# A nanobody against an immunity protein 30 domain

The target is an immunity protein 30 domain-containing protein from unclassified Oscillospiraceae; the sequence used here may be a single domain of it.

Target sequence: MSLLWMEHEPEFLHLVDTAFDHCQKEQTSYFDALPKHVQRIIYRDTRYNIDFLYTAYVLNDDKIMKDYASWLLRLMKSVLKDNLPEKTEDYVFRHFEHIRQAISEVIPAEKQAALFALIDCAQAGIREGDAVFPYRKRSVFAL

Starting nanobody (VHH): DVQLQASGGGSVQAGGSLRLSCVASQNIFDFHSMGWYRQVPGSQRERVALIYDYFPVYAGSVEGRFTISRDNAKNSIYLQMNNLKPEDSAVYYCRARKYTQYWGQGTQVTVSS

Backbone model:
Amino acid sequence: MSLLWMEHEPEFLHLVDTAFDHCQKEQTSYFDALPKHVQRIIYRDTRYNIDFLYTAYVLNDDKIMKDYASWLLRLMKSVLKDNLPEKTEDYVFRHFEHIRQAISEVIPAEKQAALFALIDCAQAGIREGDAVFPYRKRSVFAL
Amino acid sequence: DVQLQASGGGSVQAGGSLRLSCVASQNIFDFHSMGWYRQVPGSQRERVALIYDYFPVYAGSVEGRFTISRDNAKNSIYLQMNNLKPEDSAVYYCRARKYTQYWGQGTQVTVSS
């Protein structure tokens, strides 16, 4: 658990549960086909995604989110390899879409735009792969 | 390894009340959250209420009518369901979550007009 998150633990856990529920509902056959240990990793990684997202939000530092997303993609390629019916990049991208949906439902509206911008940074990094991707400051600093 | 025993379902007329109980086989302090989901045949399970320590959250369709609570000494959570409507009819499932989630056996709630 991040120290930056401790006073908001119920909100954090609620957001994690909401994002994970969306993942299961939208991808039931895909999720059920994964080995059990991978399913547990997906829940753990949902927690880490949201913890790093909130850390980047509090510190106003989208590089934290971009670096984390790059690391996550490499990890998921190692863990999932050819066990997915789709490219790992697409899977990880959609995982952030489930988090975006959960934010829209759970997080106060005034915080949503900044969090969405950080998700955009993560997703852009995932789609760019090997290329250095310059992000636009105004989308992160509009708070 | 974790067992959840749900009970308290039954049949009731619209406007009536029921209280669901869920007893865990281990100390519920160890879970990040516990709560209730419900399912009608042919649909996916939907969230009804969750409790994070002593902080409850509710689906909009039940807020103000349902109350979730926990009793750590009894390793239990409860769902007080008031002003029940026919659309509340479903199988209700207890869930406990840490890094692994656990589901109880469902308990049927049937609300007649």

The site is mostly helical. One stretch of the target runs from Pro10 to Lys25 and includes Leu13, His14, Asp17 and Asp21, while another presents Arg40, Tyr43 and Arg47. The nanobody meets this surface with its three CDR loops and part of its framework. Residues are numbered sequentially along each chain, not by an antibody scheme, and every mutation is in the nanobody.

All structures and binding effects here are a prediction model's estimates, not measurements. Each design is made from the best design so far and compared with it.

## The edges of CDR2 and CDR3

Q: In the starting nanobody, Val57 in CDR2 rests against the target's His14, and Tyr99 in CDR3 against the target's Arg47. What does Val57Glu + Tyr99Val do?

A: Computed binding drops sharply, and the model finds no reliable placement for the nanobody. Glutamate puts a charge at a nonpolar contact and valine has less reach than tyrosine, so either could be responsible. Neither mutation is kept.

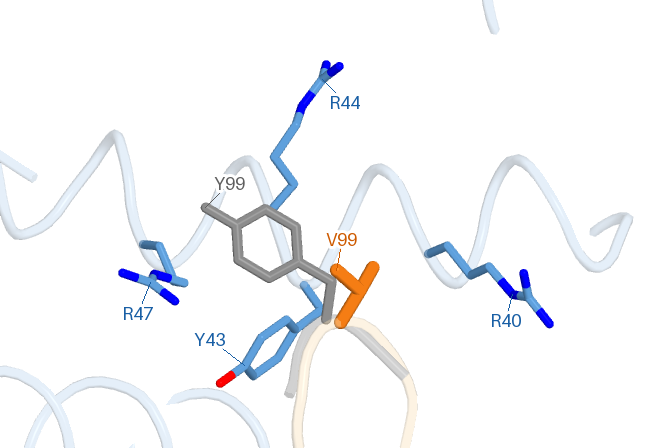
Tyr99Val, overlaid on the earlier pose near the target's Arg40, Tyr43, Arg44 and Arg47, with the old side chain gray, the new one orange and target residues blue. Throughout, dashed lines are the polar contacts of just the one model drawn; the description keeps to bonds found in a majority of the models.

Q: Phe55 in CDR2 lies against the target's Pro10, and Tyr99 against the target's Arg47. How does Phe55Lys + Tyr99His fare?

A: It is predicted to bind more tightly and becomes the best design so far. Lys55 keeps the Pro10 contact, His99 leans on the target's Arg40, and the nanobody's His32 gains a hydrogen bond to the target's Tyr43. Lysine may suit the nearby Glu11 of the target, but the credit cannot be divided between the mutations.

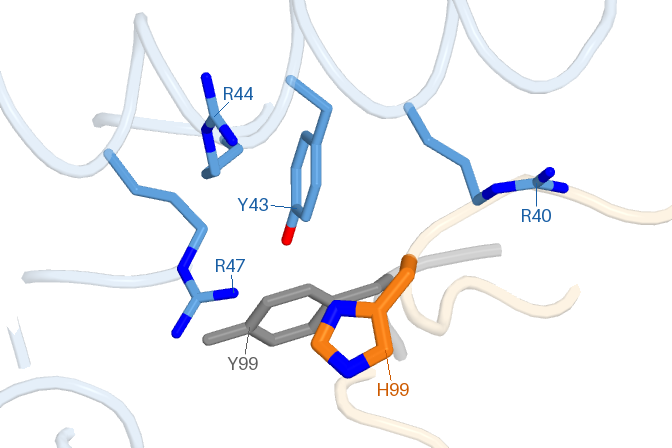
Tyr99His beside the target's Arg40, Tyr43, Arg44 and Arg47.

Q: Val57 still touches the target's His14. What happens with Val57Ile?

A: The calculation disfavors it, so valine stays. Isoleucine still meets His14, but the hydrogen bond from the nanobody's His32 to the target's Tyr43 disappears. The extra carbon may nudge the whole nanobody out of position.

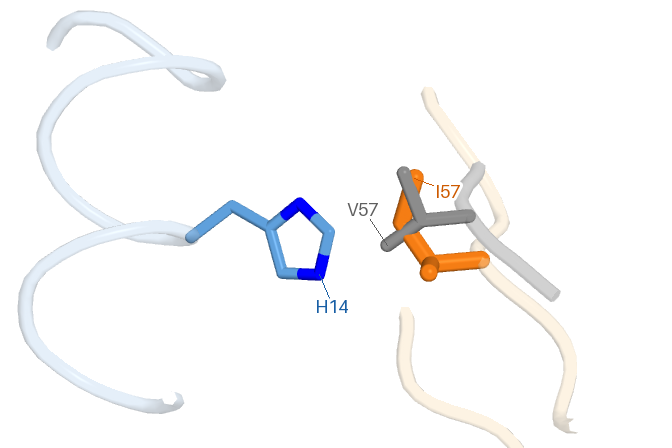
Val57Ile next to the target's His14.

## CDR3 beside the target's Tyr43

Q: Arg97 forms a salt bridge with the target's Asp17 and lies against its Phe20 and Tyr43. What is the effect of Arg97Trp?

A: Predicted binding is much weaker, with no trustworthy docked structure, and arginine is retained. Tryptophan could in principle pack with the aromatic rings, but it has no positive charge to offer Asp17.

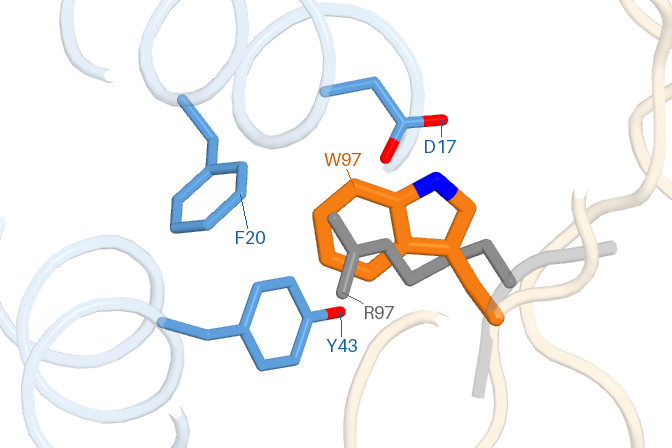
Arg97Trp with the target's Asp17, Phe20 and Tyr43.

Q: Lys98 only grazes the target's Tyr43. How does Lys98Thr compare?

A: Computed binding goes up, and the mutation is carried forward. Thr98 is just as marginal a contact, although the nanobody's His32 now packs against Tyr43 as well as hydrogen bonding to it. The direct contacts do not explain the gain; threonine may influence the loop's shape.

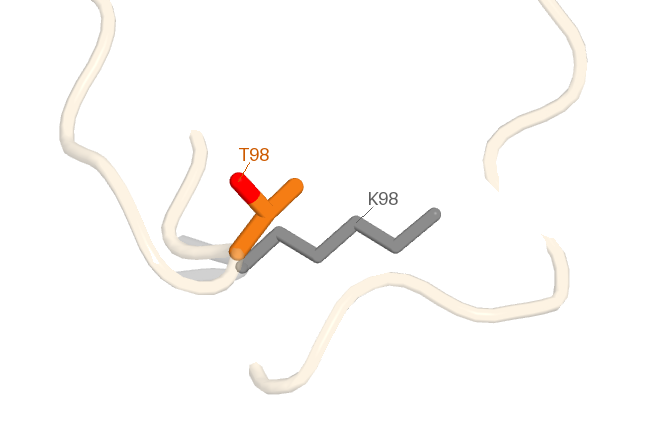
Lys98Thr, with no target residue near enough to be drawn.

Q: Arg97 links the target's Asp17 with its Phe20 and Tyr43, while Thr98 brushes Tyr43. What about Arg97Gly + Thr98Met?

A: This design is strongly disfavored by the calculation, which cannot place it with confidence, and it is set aside. Glycine removes both the charge and the packing surface of Arg97. That is the likelier cause, though methionine may contribute.

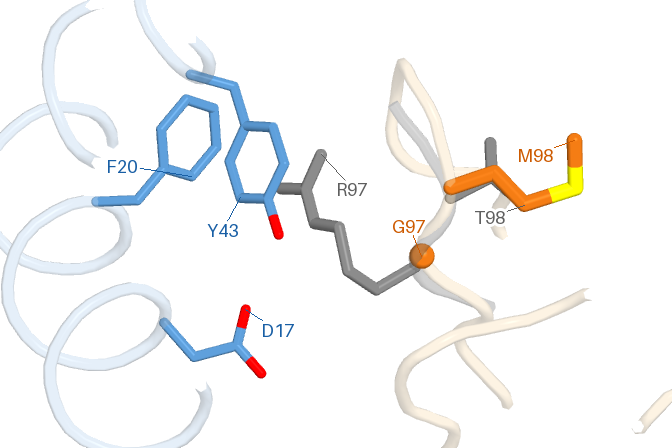
Arg97Gly + Thr98Met, overlaid on the earlier pose near the target's Asp17, Phe20 and Tyr43.

## The target's Asp17 and its surroundings

Q: Ser33 in CDR1 hydrogen bonds to the target's Asp17, and Thr100 in CDR3 lightly touches the target's Arg40. What follows from Ser33Tyr + Thr100Ser?

A: Computed binding falls steeply and the pose becomes uncertain, so both mutations are dropped. Tyrosine probably cannot fit where serine's short hydroxyl reaches Asp17. The change at position 100 looks milder, but is not tested alone.

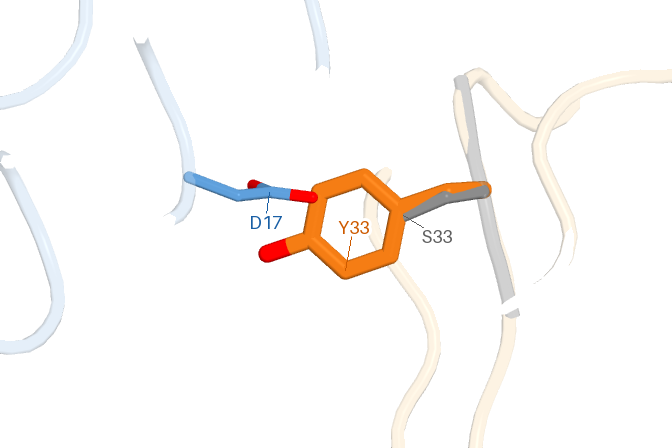
Ser33Tyr, overlaid on the earlier pose beside the target's Asp17.

Q: Arg95 in CDR3 also forms a salt bridge with the target's Asp17. His99 now only skims the target's Arg40, Tyr43 and Arg47. How does Arg95Trp + His99Arg do?

A: It is predicted to bind far more weakly, with no dependable pose, and is discarded. Tryptophan gives up the salt bridge, while Arg99 would bring positive charge toward the target's own arginines. Either or both could do harm.

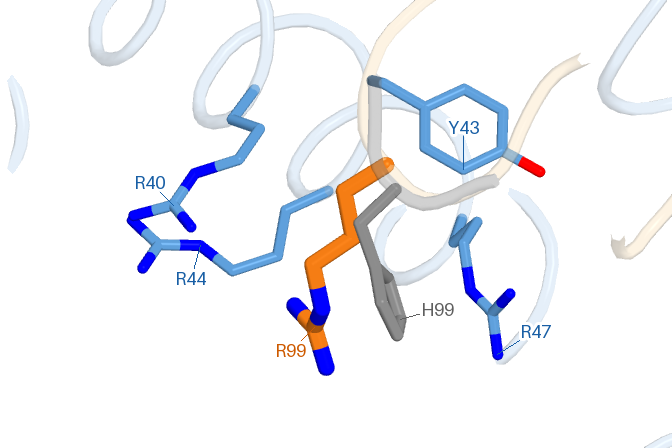
His99Arg, overlaid on the earlier pose among the target's Arg40, Tyr43, Arg44 and Arg47.

Q: Tyr52 in CDR2 lies across the target's Pro10, Leu13, His14 and Asp17, and hydrogen bonds to Asp17. What does Tyr52Gln change?

A: Computed binding goes down a long way, and no convincing complex emerges. Glutamine can make hydrogen bonds, but presumably cannot replace a broad ring lying along the helix. Tyrosine stays.

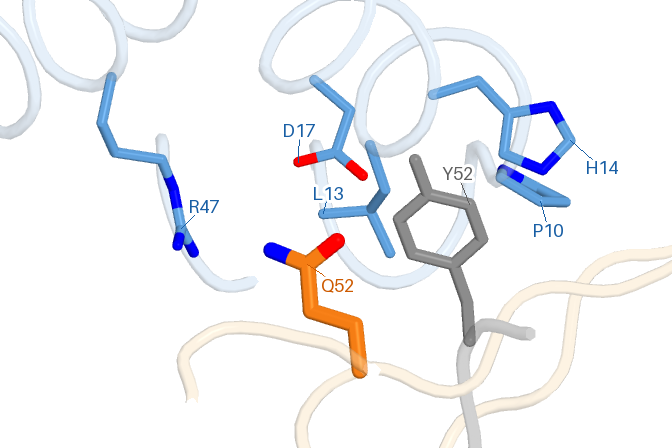
Tyr52Gln with the target's Pro10, Leu13, His14, Asp17 and Arg47.

Q: Arg97 still pairs with the target's Asp17, alongside its Phe20 and Tyr43. Where does Arg97Phe leave the design?

A: The calculation heavily disfavors it and leaves its placement unresolved, so it is not kept. Phenylalanine is smaller than tryptophan yet meets the same fate, suggesting that the missing charge matters more than ring size.

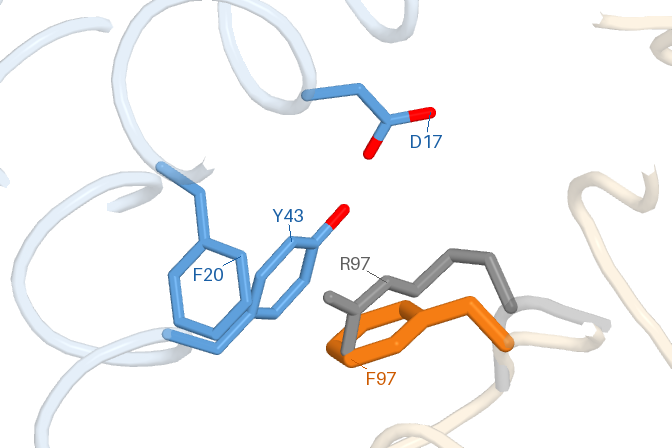
Arg97Phe near the target's Asp17, Phe20 and Tyr43.

Q: In the best design so far, Lys55 touches the target's Pro10 and now also forms a salt bridge with its Glu11. What comes of Lys55Trp?

A: Much weaker binding is predicted, and lysine remains. Tryptophan spreads over the target's Pro10, Glu11 and His14. Elsewhere, the nanobody's Tyr52 gains a hydrogen bond to His14, and its Arg95 a salt bridge to the target's Asp21. These additions apparently cannot make up for the lost charge pair with Glu11: more contact need not mean a better design.

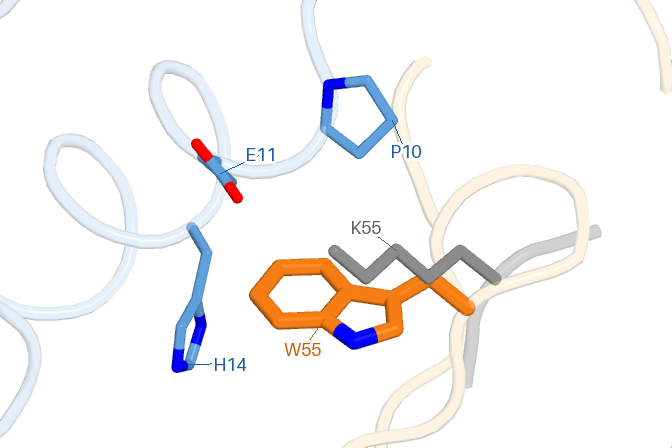
Lys55Trp against the target's Pro10, Glu11 and His14.

Q: Arg95 pairs with the target's Asp17. What does the calculation make of Arg95Glu?

A: Computed binding plunges, no reliable pose is found, and arginine stays. Glutamate would face the target's acidic Asp17 and nearby Asp21, probably turning attraction into repulsion.

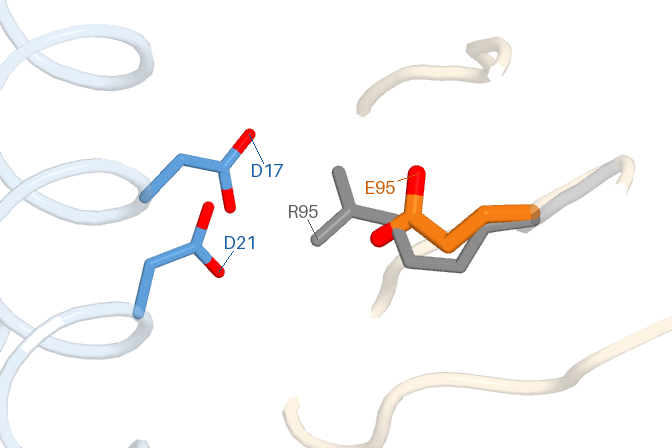
Arg95Glu, overlaid on the earlier pose near the target's Asp17 and Asp21.

Q: His32 in CDR1 sits against the target's Leu13 and Tyr43, with a hydrogen bond to Tyr43. How does His32Asn fare?

A: It is predicted to bind much more weakly and cannot be docked with confidence, so histidine is retained. Asparagine offers similar polar groups, but likely lacks the reach and flat surface to span both target residues.

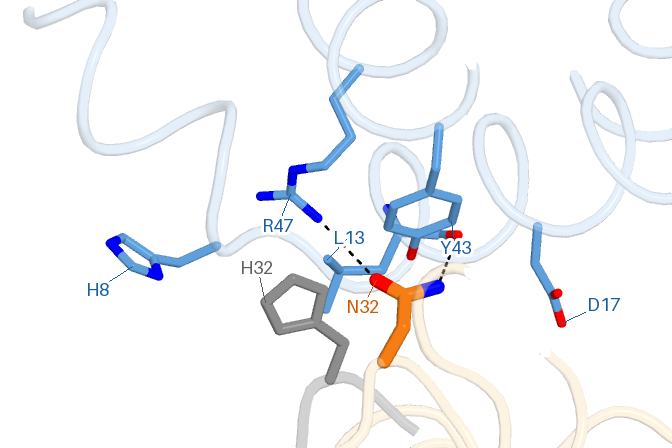
His32Asn amid the target's His8, Leu13, Asp17, Tyr43 and Arg47.

## The base of CDR3 and other loop contacts

Q: Thr100 makes only a glancing contact with the target's Arg40. What happens with Thr100Asp?

A: The calculation favors it, making this the best design so far. Asp100 forms a salt bridge with Arg40, and the nanobody's framework residue Asp1 gains one with the target's Lys36. A negative charge appears to suit this basic patch.

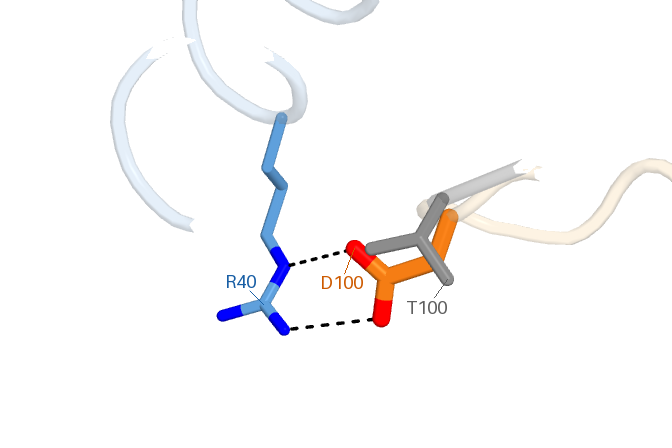
Thr100Asp beside the target's Arg40.

Q: Ser33 hydrogen bonds to the target's Asp17, and Gln101 in CDR3 to the target's Gln24. What is the result of Ser33Gly + Gln101Trp?

A: Computed binding goes down sharply, with no credible pose, and neither mutation is adopted. Glycine loses the hydroxyl, while tryptophan replaces an amide with a bulky ring. Both hydrogen bonds are probably at risk, and their effects cannot be separated.

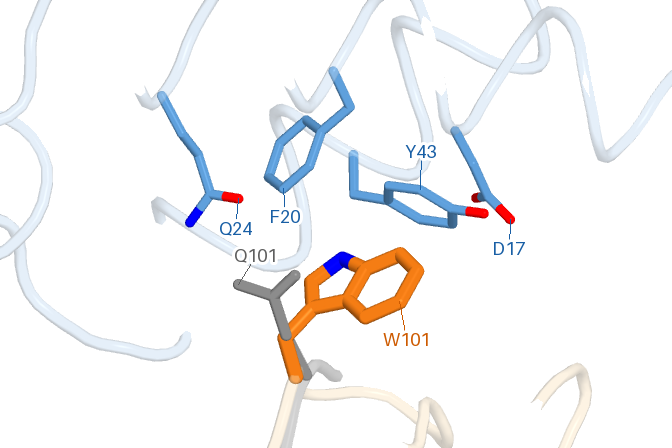
Gln101Trp with the target's Asp17, Phe20, Gln24 and Tyr43.

Q: Lys55 touches the target's Pro10 and pairs with its Glu11, while Asp100 pairs with the target's Arg40. How does Lys55Tyr + Asp100Thr compare?

A: It is strongly disfavored by the calculation and is not kept. Tyr55 holds on to Pro10 alone, Thr100 merely grazes the target's Gln39, and the nanobody's Asp1 loses its link to the target's Lys36. Giving up charge pairs on both sides of the site is the likely cost, consistent with the single mutations at these positions.

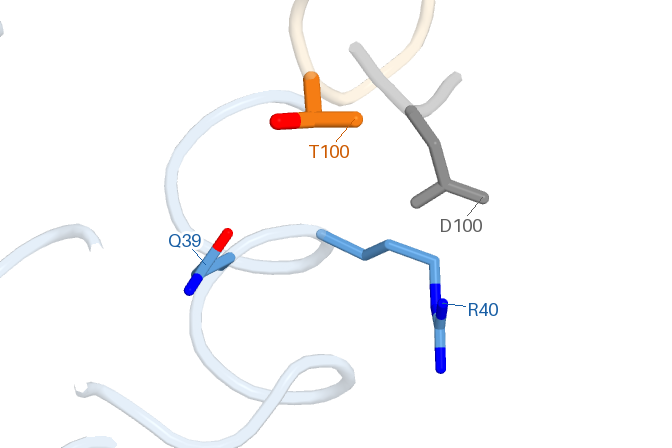
Asp100Thr near the target's Gln39 and Arg40.

Q: Arg97 pairs with the target's Asp17 and rests on its Tyr43, which Thr98 just brushes. What does Arg97Asp + Thr98Phe do?

A: Predicted binding is far weaker, the placement is uncertain, and the design is set aside. Aspartate would put like charge beside Asp17, which fits the other losses at position 97, although Phe98 may share the blame.

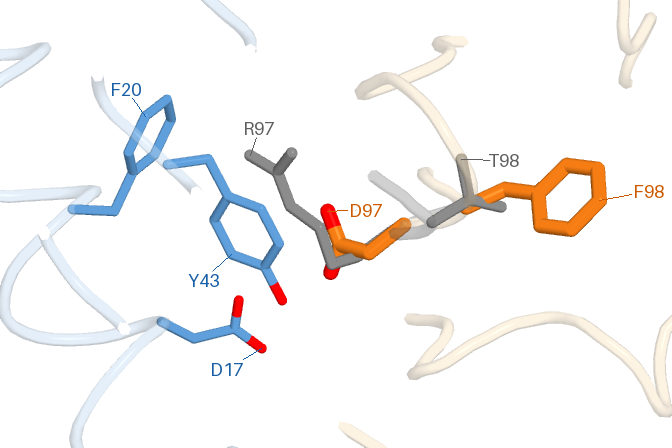
Arg97Asp + Thr98Phe, overlaid on the earlier pose near the target's Asp17, Phe20 and Tyr43.

## What this target wants

The best design overall carries Phe55Lys + Lys98Thr + Tyr99His + Thr100Asp. It is predicted to bind much more tightly than the starting nanobody, with a confidently modelled interface.

Sequence: DVQLQASGGGSVQAGGSLRLSCVASQNIFDFHSMGWYRQVPGSQRERVALIYDYKPVYAGSVEGRFTISRDNAKNSIYLQMNNLKPEDSAVYYCRARTHDQYWGQGTQVTVSS

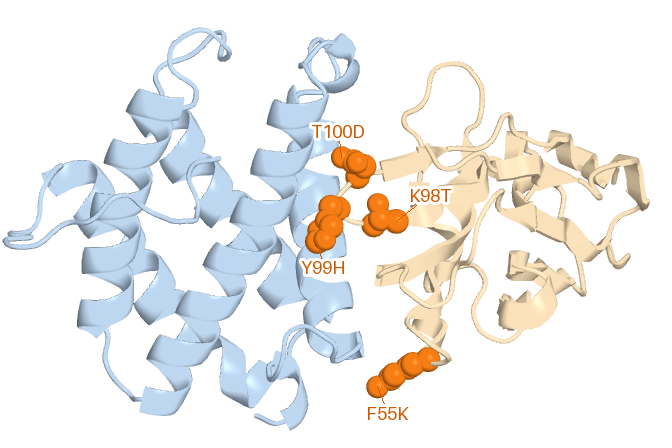
The whole final complex, with the target pale blue, the nanobody pale orange and side chains that differ from the start as orange spheres.

The predictions favor a binder organized around the target's Asp17, with positive arginines at nanobody positions 95 and 97 and a hydrogen bond from Tyr52. A small hydroxyl at position 33 seems to belong here too, though it is only changed alongside other mutations. Rings are favored at Tyr52, which covers the target's Pro10 to Asp17 stretch, and at His32, which spans its Leu13 and Tyr43.

At the edges, the predictions favor complementary charge: Lys55 facing the target's Glu11, and Asp100 facing its Arg40. Valine is preferred to isoleucine at position 57, and threonine to lysine at 98. His99 and Gln101 are compatible with the interface, but their separate contributions are unknown. The same is true of the nanobody's framework residues Tyr37, Gln44 and Arg47, which contact the target from Asp17 to Thr28 and are never mutated.

The calculations argue against removing or reversing the positive charges beside the target's Asp17, exchanging the rings at nanobody positions 32 and 52 for amides, and trading a salt bridge for aromatic bulk.